Q: A tryptophan on a helix of human PPT2, a lysosomal thioesterase, meets both chains of this antibody Fv.

The target is: SYKPVIVVHGLFDSSYSFRHLLEYINETHPGTVVTVLDLFDGRESLRPLWEQVQGFREAVVPIMAKAPQGVHLICYSQGGLVCRALLSVMDDHNVDSFISLSSPQMGQYGDTDYLKWLFPTSMRSNLYRICYSPWGQEFSICNYWHDPHHDDLYLNASSFLALINGERDHPNATVWRKNFLRVGHLVLIGGPDDGVITPWQSSFFGFYDANETVLEMEEQLVYLRDSFGLKTLLARGAIVRCPMAGISHTAWHSNRTLYETCIEPWLS

The starting antibody is: VH: QVQLVQSGAEVKKPGSSVKVSCKASGGTFSYYAISWVRQAPGQGLEYLGYIIPIFGTANYNEKFKGRVTITADKSTSTAYMELSSLRSEDTAVYYCARVGYDSRGYEPFDYWGQGTMVTVSS VL: DVVMTQSPLSLPVTLGQPASISCRSSQSLVYSDGNTYLYWFQQRPGQSPRRLIYKVSNRDSGVPDRFSGSGSGTDFTLKISRVEAEDVGVYYCMQGTHWPYTFGQGTKLEIK

This is the structural model for those sequences.
Amino acid sequence: SYKPVIVVHGLFDSSYSFRHLLEYINETHPGTVVTVLDLFDGRESLRPLWEQVQGFREAVVPIMAKAPQGVHLICYSQGGLVCRALLSVMDDHNVDSFISLSSPQMGQYGDTDYLKWLFPTSMRSNLYRICYSPWGQEFSICNYWHDPHHDDLYLNASSFLALINGERDHPNATVWRKNFLRVGHLVLIGGPDDGVITPWQSSFFGFYDANETVLEMEEQLVYLRDSFGLKTLLARGAIVRCPMAGISHTAWHSNRTLYETCIEPWLS
Amino acid sequence: QVQLVQSGAEVKKPGSSVKVSCKASGGTFSYYAISWVRQAPGQGLEYLGYIIPIFGTANYNEKFKGRVTITADKSTSTAYMELSSLRSEDTAVYYCARVGYDSRGYEPFDYWGQGTMVTVSS
Amino acid sequence: DVVMTQSPLSLPVTLGQPASISCRSSQSLVYSDGNTYLYWFQQRPGQSPRRLIYKVSNRDSGVPDRFSGSGSGTDFTLKISRVEAEDVGVYYCMQGTHWPYTFGQGTKLEIK
């Protein structure tokens, strides 16, 4: 039989968005128990990411306990950051495949479609003014906002991303790395036509330098220092990169070719 | 110069609701947090919550859970605070105050509204 | 919630003499960025509060230099070197490090 699958949604999202993904899993892996976690839906997805991590932790513990052979995580968009933090804080997780579905793993520096609709002029050069403060850090988008032109503010004020990436010292960093390394596979999915994740290479642990030139994962300090285990995972052959062009941000969980190519092989 | 102008005084019966407005001028409304703070007669200051208008949602003090709703209308540069299920102990002056960015950085409450007296009496 | 304790709660003072107000927090107010989000406000009779001091010791523009703030960690002080008649009012400390942000009880400054 197949390992259970746990699905974690993204910003302004809910469990309904994954109905097509559920259909694909049922067709290719019949009998698989799939749980789409119905927590922090809609505007609740703006709650601080550590609060979300705690809530999702409470939800996954009984699922993992009933599946000693292991589980898989499919984590979409902001949900991929929740899942990565979850794997770091849980010393007893039994996750085999962590499937990161177009997630801003190295942060976000771009106007989302939702922000562009609200503000016709670009917001990305100004959001640091709010996000790098205690008031802004109470909202999830600010927890992973990464302004490459204000990296000093990011490093000092981020209450979430700078910590789970090991970019700022934390007493739990060694334990978090050990816990994360217990994952069997890290499957990174994303693509250039996403339209929301900026740079789209953030889904593959790439990000901008100060000139907005994208540095790939292997050029990042967090990789080179192996801060949370990326270099170790790559050396084990545990990182799978699955880029796919032609998929918009809201279509990753409803594209059959993407599922068959990038997700299906990892749902043992 | 930033200015915050609040709606006028209200007299309410227990169990009803009140909605206080706070209109901002002279700044970029969307980038600021608009906070709501109250002061009962002869008492100190108590923080209810704040909204950052660009996110369209508020952060609430759990003490008021379920009774307070904070919203913003970017088109009119106006924030609102609604308090429901009113009790006599909710009698207070309600202030809005800005958390904004200037040459000194990200600092709370550099501008305050004039206050709105809400009286709850049977 | 972080409790902010001010003393004294009532401070009668002679014109021209110094005044000192203490504020103590139940937790460290040092945020992850190294800043201490501790503020002082003045509320004159019949007026809205006015910010005097931000981040422990930084005086707002337009605030006389007789006002000063100091402290670290959990213990903070507002000092007025020479009290003037216009200083009558209630003084509040506030912490902005730990949500929900909280105020001290207030210190009422009066002229003897």
């Amino acid at each position: 039989s197949y390992k259970p699958v746990i699905v974690v949604h993204g910003l302004f999202d809910s469990s309904y968005s994954f109905r097509h993904l559920l259909e694909y899993i049922n067709e290719t892996h019949p009998g698989t128990v799939v749980t789409v976690l119905d927590l922090f839906d809609g505007r609740e997805s703006l709650r601080p990411l550590w609060e979300q991590v705690q809530g999702f932790r409470e939800a996954v513990v009984p699922i993992m306990a009933k599946a000693p052979q292991g589980v898989h995580l499919i984590c979409y968009s902001q949900g991929g950051l929740v899942c990565r933090a979850l794997l770091s804080v849980m010393d007893d997780h039994n996750v085999d495949s962590f499937i990161s579905l177009s997630s801003p793993q190295m942060g976000q520096y771009g106007d989302t479609d939702y922000l562009k609709w609200l503000f016709p002029t670009s917001m990305r050069s100004n959001l640091y003014r709010i996000c790098y403060s205690p008031w802004g850090q109470e909202f999830s988008i600010c927890n992973y906002w990464h302004d490459p032109h204000h990296d000093d503010l990011y490093l000092n004020a981020s209450s979430f991303l700078a910590l789970i990436n090991g970019e700022r010292d934390h007493p739990n960093a060694t334990v978090w790395r050990k816990n994360f390394l217990r994952v069997g596979h890290l499957v990174l999915i994303g693509g250039p036509d996403d339209g929301v994740i900026t740079p789209w290479q953030s889904s593959f642990f790439g990000f901008y330098d100060a000139n907005e030139t994208v540095l790939e994962m292997e050029e990042q300090l967090v990789y080179l220092r192996d801060s949370f285990g990326l270099k170790t995972l790559l050396a084990r052959g545990a990182i799978v990169r699955c880029p796919m062009a032609g998929i918009s941000h809201t279509a990753w969980h409803s594209n059959r070719t993407l599922y068959e190519t990038c997700i299906e092989p990892w749902l043992s | 110069q930033v200015q915050l102008v609040q709606s006028g005084a209200e007299v309410k019966k227990p169990g009803s609701s009140v909605k206080v407005s706070c209109k901002a001028s002279g700044g970029t409304f969307s980038y600021y947090a608009i906070s709501w703070v109250r002061q009962a007669p002869g008492q100190g200051l108590e923080y209810l919550g704040y909204i950052i208008p660009i996110f369209g949602t508020a952060n609430y003090n759990e003490k008021f859970k379920g009774r307070v709703t904070i919203t913003a209308d970017k088109s009119t540069s106006t924030a609102y605070m609604e308090l429901s299920s009113l009790r006599s102990e909710d009698t207070a002056v309600y202030y809005c105050a800005r958390v904004g960015y200037d040459s000194r950085g990200y600092e709370p409450f550099d501008y305050w509204g004039q206050g709105t007296m809400v009286t709850v009496s049977s | 919630d972080v409790v902010m304790t001010q003393s004294p709660l009532s401070l009668p003072v002679t014109l021209g003499q110094p005044a000192s107000i203490s504020c103590r927090s139940s937790q460290s107010l040092v945020y992850s960025d190294g800043n201490t989000y501790l503020y002082w406000f003045q509320q004159r009779p019949g007026q809205s509060p006015r910010r005097l001091i931000y981040k422990v010791s930084n005086r707002d523009s337009g605030v006389p230099d007789r006002f000063s703030g100091s402290g670290s960690g959990t213990d903070f002080t507002l000092k007025i070197s020479r009290v003037e008649a216009e200083d009558v009012g209630v003084y509040y400390c506030m912490q902005g490090t730990h949500w929900p942000y909280t105020f001290g009880q207030g210190t009422k400054l009066e002229i003897k």

What surrounds that tryptophan?

A: Target W135 lies against heavy-chain Y50, V99 and P108 and light-chain Y39, M94 and Y101, numbering sequentially along each chain. Nearby, CDR-H2 covers a hydrophobic patch around target F139. Every structure and binding outcome here is computed, and none is measured.

Q: Do heavy-chain Y31S and A58T make binding stronger or weaker?

A: Far weaker, by prediction. Originally, the tyrosine rests on target M123 and N126, and the alanine grazes F139. The variant cannot be placed reliably, so contacts cannot explain the drop.

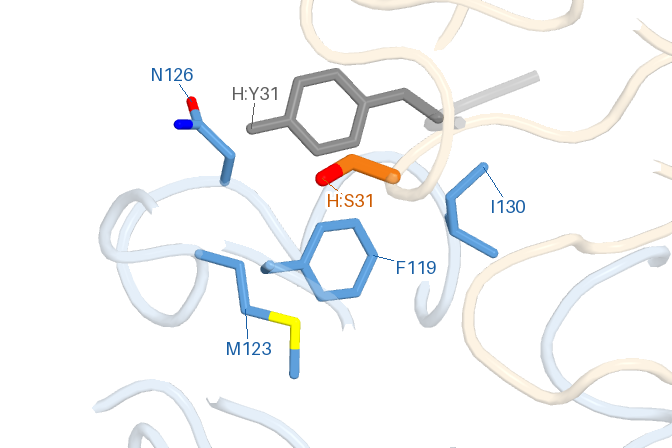
Heavy-chain Y31S near target F119, M123, N126 and I130, with the old side chain gray, the new orange and target residues blue. Dashes in these pictures mark polar contacts in a single prediction; only those that persist from model to model count as bonds in the text.

Q: With heavy-chain Y31S and Y50W, does it bind less or more avidly?

A: Much less avidly, as modelled. The serine only brushes target I130. The tryptophan touches target W135, E138 and F139 but lacks the tyrosine's hydrogen bond to the W135 backbone, which may contribute.

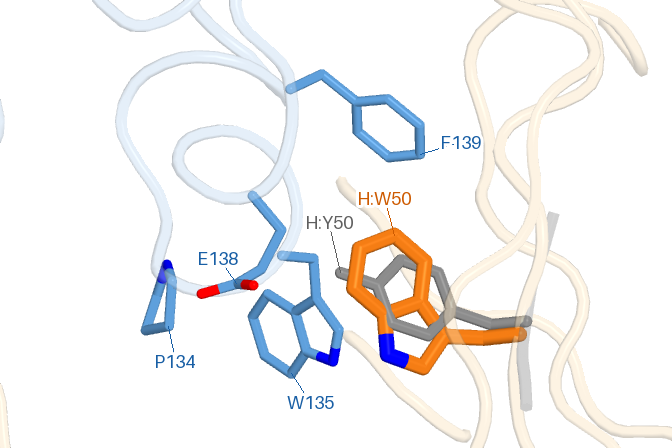
Heavy-chain Y50W beside target P134, W135, E138 and F139.

Q: Is heavy-chain Y31S with light-chain W99Y and Y101W better, worse or the same?

A: Predicted worse. The serine has no lasting contact, while light-chain Y99 settles against target E138. Light-chain W101 still meets target W135 but has no hydroxyl for the P134 backbone. No single mutation can be blamed.

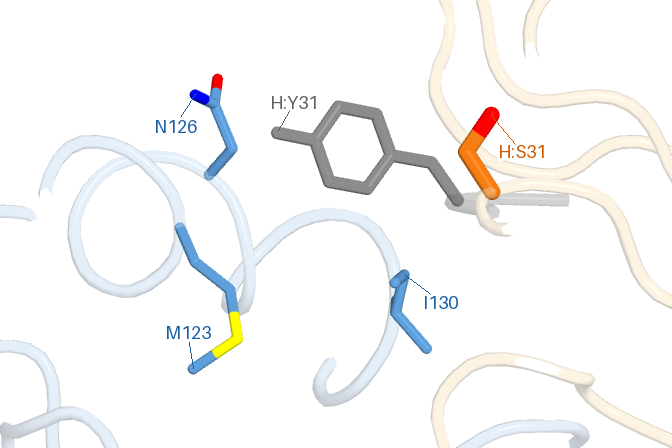
Heavy-chain Y31S near target M123, N126 and I130.

Q: Stronger or weaker with heavy-chain Y31H and R104Y?

A: Neither; predicted binding is about equal. The smaller histidine keeps target M123 and loses N126, and neither residue at heavy-chain 104 holds a contact.

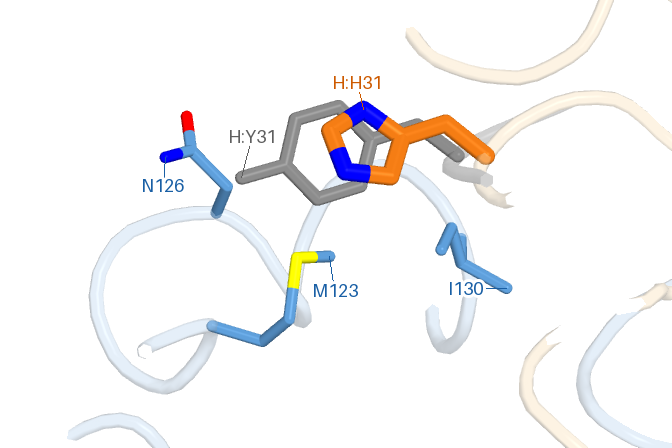
Heavy-chain Y31H near target M123, N126 and I130.

Q: Does a design with heavy-chain G56Q, T57I and P108E bind less or more avidly?

A: Less avidly, in the prediction. Isoleucine preserves the contacts with target L46 and F139, but the glycine's backbone hydrogen bond to R43 and the proline's packing against W135 both disappear. Either loss could matter.

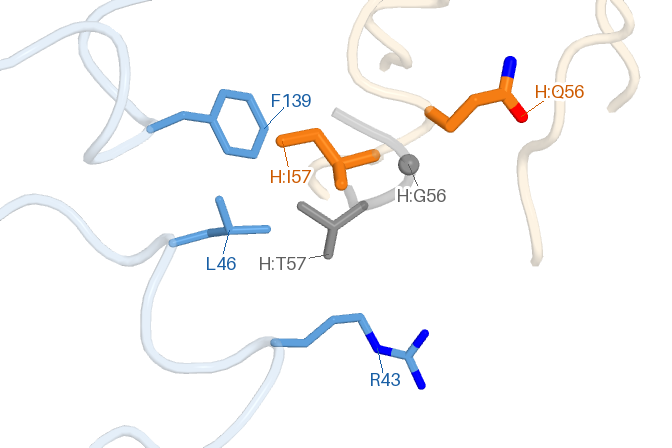
Heavy-chain G56Q and T57I beside target R43, L46 and F139.

Q: Are heavy-chain Y31S, V99G and R104Y together better, worse or the same?

A: Predicted better, and this becomes the current lead. The serine skims target M123 and I130, the new tyrosine skims L153, and glycine gives up the valine's contact with W135. Heavy-chain Y106 now lies against target I130 and W135, but it also does so in the neutral Y31H design, so the gain is not clearly explained.

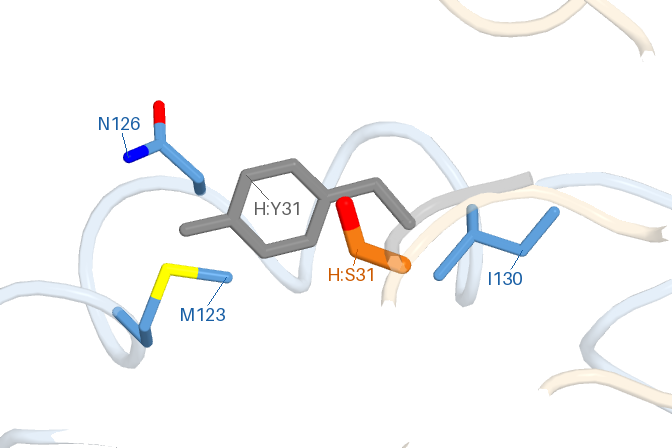
Heavy-chain Y31S near target M123, N126 and I130.

Q: On that lead, do heavy-chain N59Y and G99V strengthen or weaken binding?

A: They greatly weaken predicted binding. Heavy-chain 59 trades a hydrogen bond with target R47 for one to the E138 backbone, plus packing on E138 and F139. Valine regains target W135, while the light chain loses its E138 contact and P134 hydrogen bond. The added bulk may displace it.

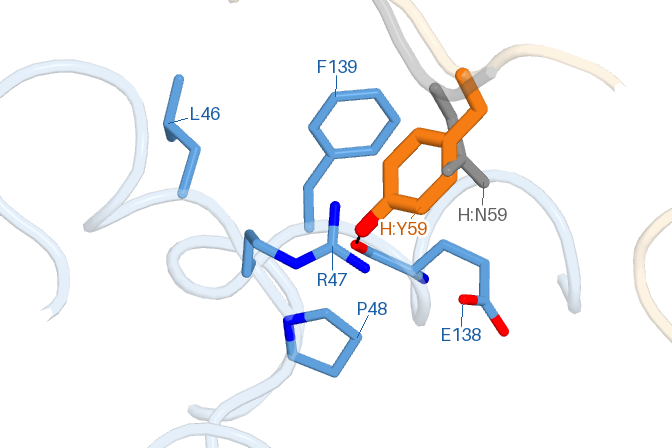
Heavy-chain N59Y among target L46, R47, P48, E138 and F139.

Q: Less or more avid with heavy-chain S31M alone?

A: About equally avid, as computed. Methionine reaches target M123, N126 and L127, where serine hardly touches the surface, suggesting that extra packing here adds little.

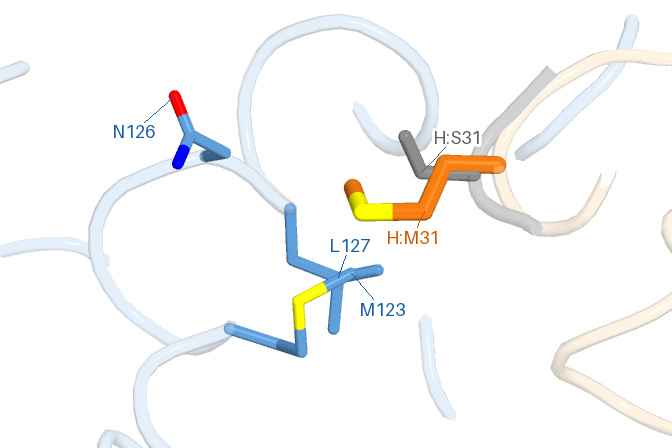
Heavy-chain S31M beside target M123, N126 and L127.

Q: Is heavy-chain T57Q better than the current lead, worse or the same?

A: Worse, by prediction. Threonine touches target L46 and F139, whereas glutamine keeps only F139. Its polar amide probably suits this nonpolar spot less well. CDR-H2 gains backbone hydrogen bonds to target R43 and Y114, but the light chain again loses its E138 contact and P134 bond.

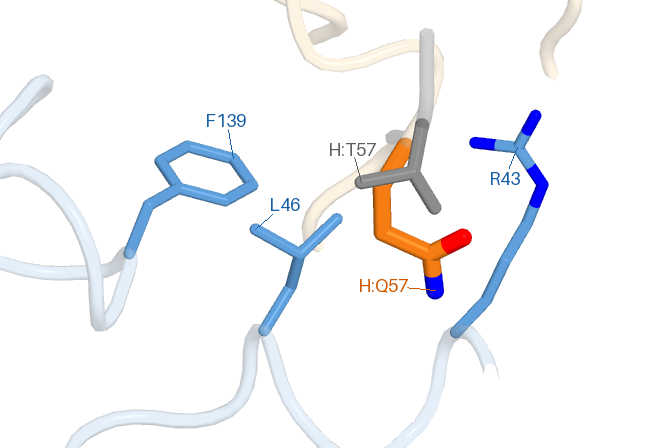
Heavy-chain T57Q beside target R43, L46 and F139.

Q: Stronger or weaker with heavy-chain N59R and light-chain H98K?

A: Slightly stronger in the model, and both carry forward. Replacing the asparagine's hydrogen bond to target R47, arginine forms salt bridges with E51 and E138 and lies along P48 and F139. Repulsion from R47 may limit the benefit. Light-chain 98 has no persistent contact before or after.

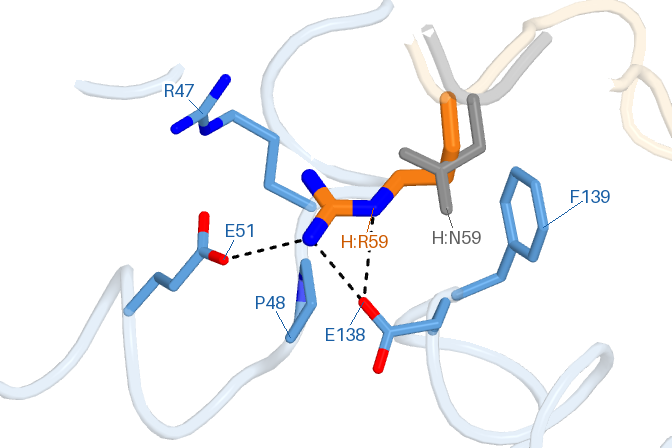
Heavy-chain N59R among target R47, P48, E51, E138 and F139.

Q: With heavy-chain I52Y and Y106V plus light-chain S32Q and Y101I, is binding less or more avid?

A: Far less avid, as predicted. Heavy-chain V106 gives up ring packing on target I130 and W135 for a backbone bond to R129, and light-chain I101 loses the P134 bond. Heavy-chain Y52 reaches target W135 as heavy-chain Y50 leaves it. Light-chain Q32 shifts its hydrogen bonding from target N156 to A157 and S158. Disturbing the aromatic enclosure of W135 is a plausible cause.

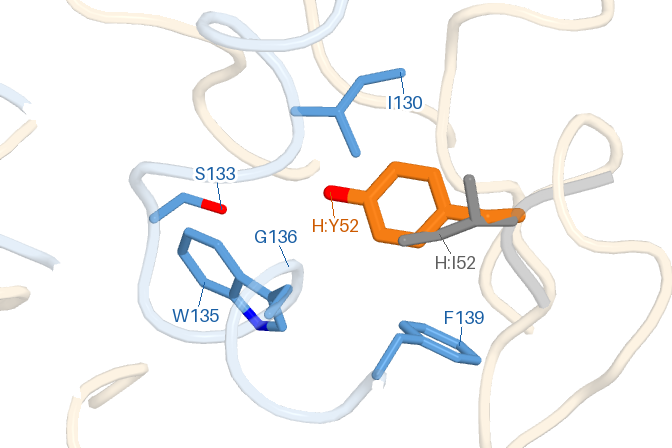
Heavy-chain I52Y among target I130, S133, W135, G136 and F139.

Q: Better, worse or the same with heavy-chain I54K and light-chain D33R and Y101F?

A: Predicted far worse, with no trustworthy bound arrangement. In the current lead, these positions touch target F119 and M123, N156 and A157, and P134 and W135, respectively. Lysine's charge may suit its hydrophobic neighbours poorly, but that is conjecture.

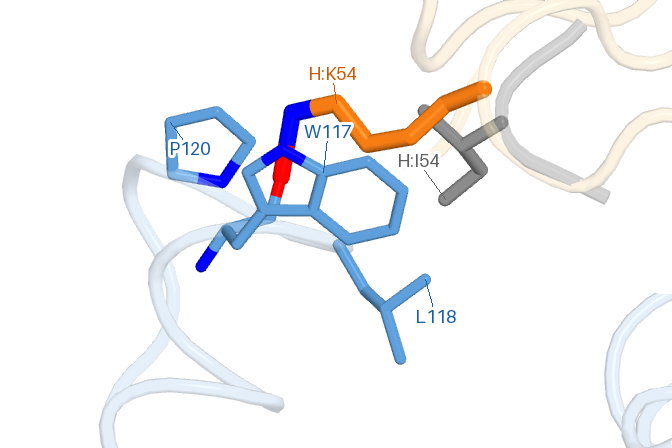
Heavy-chain I54K near target W117, L118 and P120, with the old binder laid onto the new pose.

Q: Stronger or weaker with heavy-chain S30F, S31D, G100S and Y104T plus light-chain Y101F?

A: Stronger, as modelled, making this the current lead. Heavy-chain F30 reaches target F119, which the serine does not hold. Light-chain F101 loses its hydrogen bond but packs against target P134 as well as W135. The other mutations make little or no contact. Added aromatic packing may explain the gain, though no mutation is isolated.

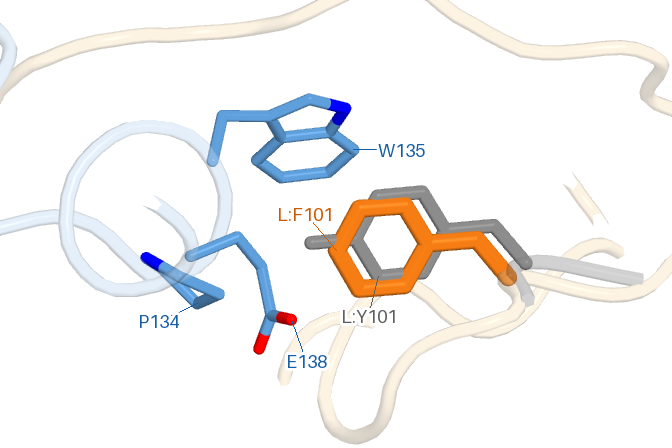
Light-chain Y101F beside target P134, W135 and E138.

Q: Less or more avid with heavy-chain T57K and light-chain Y37A?

A: About equally avid by prediction, so neither is kept. Lysine retains target R43, L46 and F139 and adds a salt bridge to E44, while alanine loses the tyrosine's contact with P134. The effects may cancel.

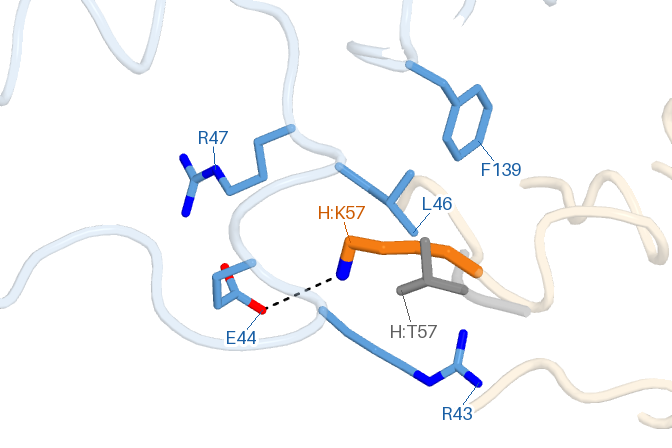
Heavy-chain T57K among target R43, E44, L46, R47 and F139.

Q: Which design is best overall?

A: The one with heavy-chain S30F, Y31D, N59R, V99G, G100S and R104T and light-chain H98K and Y101F. It is predicted to bind far better than the start, through a confidently modelled interface.

Its sequence is: VH: QVQLVQSGAEVKKPGSSVKVSCKASGGTFFDYAISWVRQAPGQGLEYLGYIIPIFGTARYNEKFKGRVTITADKSTSTAYMELSSLRSEDTAVYYCARGSYDSTGYEPFDYWGQGTMVTVSS VL: DVVMTQSPLSLPVTLGQPASISCRSSQSLVYSDGNTYLYWFQQRPGQSPRRLIYKVSNRDSGVPDRFSGSGSGTDFTLKISRVEAEDVGVYYCMQGTKWPFTFGQGTKLEIK

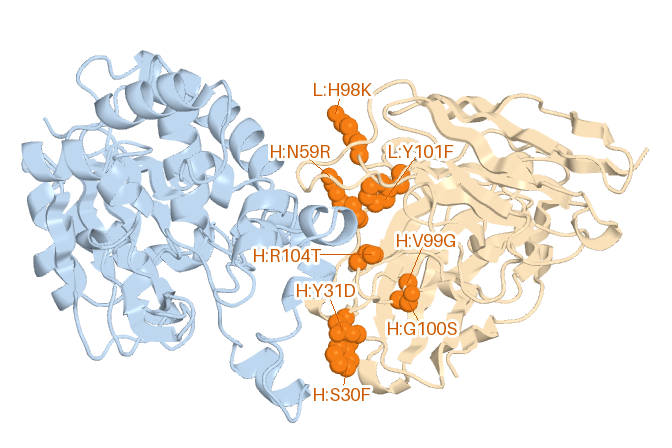
The final complex, with the target pale blue, the binder pale orange and side chains that differ from the start as orange spheres.

Q: What does this target want from a binder?

A: The predictions favor aromatic rings around target P134 and W135, notably heavy-chain Y50 and Y106 and phenylalanine or tyrosine at light-chain 101. They favor hydrophobic heavy-chain F30, I52, I54 and F55 across target F119, I130 and F139, and a side chain at heavy-chain 57 that keeps touching L46. Heavy-chain G99 and an arginine at heavy-chain 59, facing target E51 and E138, also accompany gains, while extra packing at heavy-chain 31 adds little.

They disfavor glutamine at heavy-chain 57. Less certainly, because these mutations come in groups, they disfavor heavy-chain W50, Y52, K54, Y59 and V106, replacing heavy-chain G56 or P108, and tryptophan or isoleucine at light-chain 101.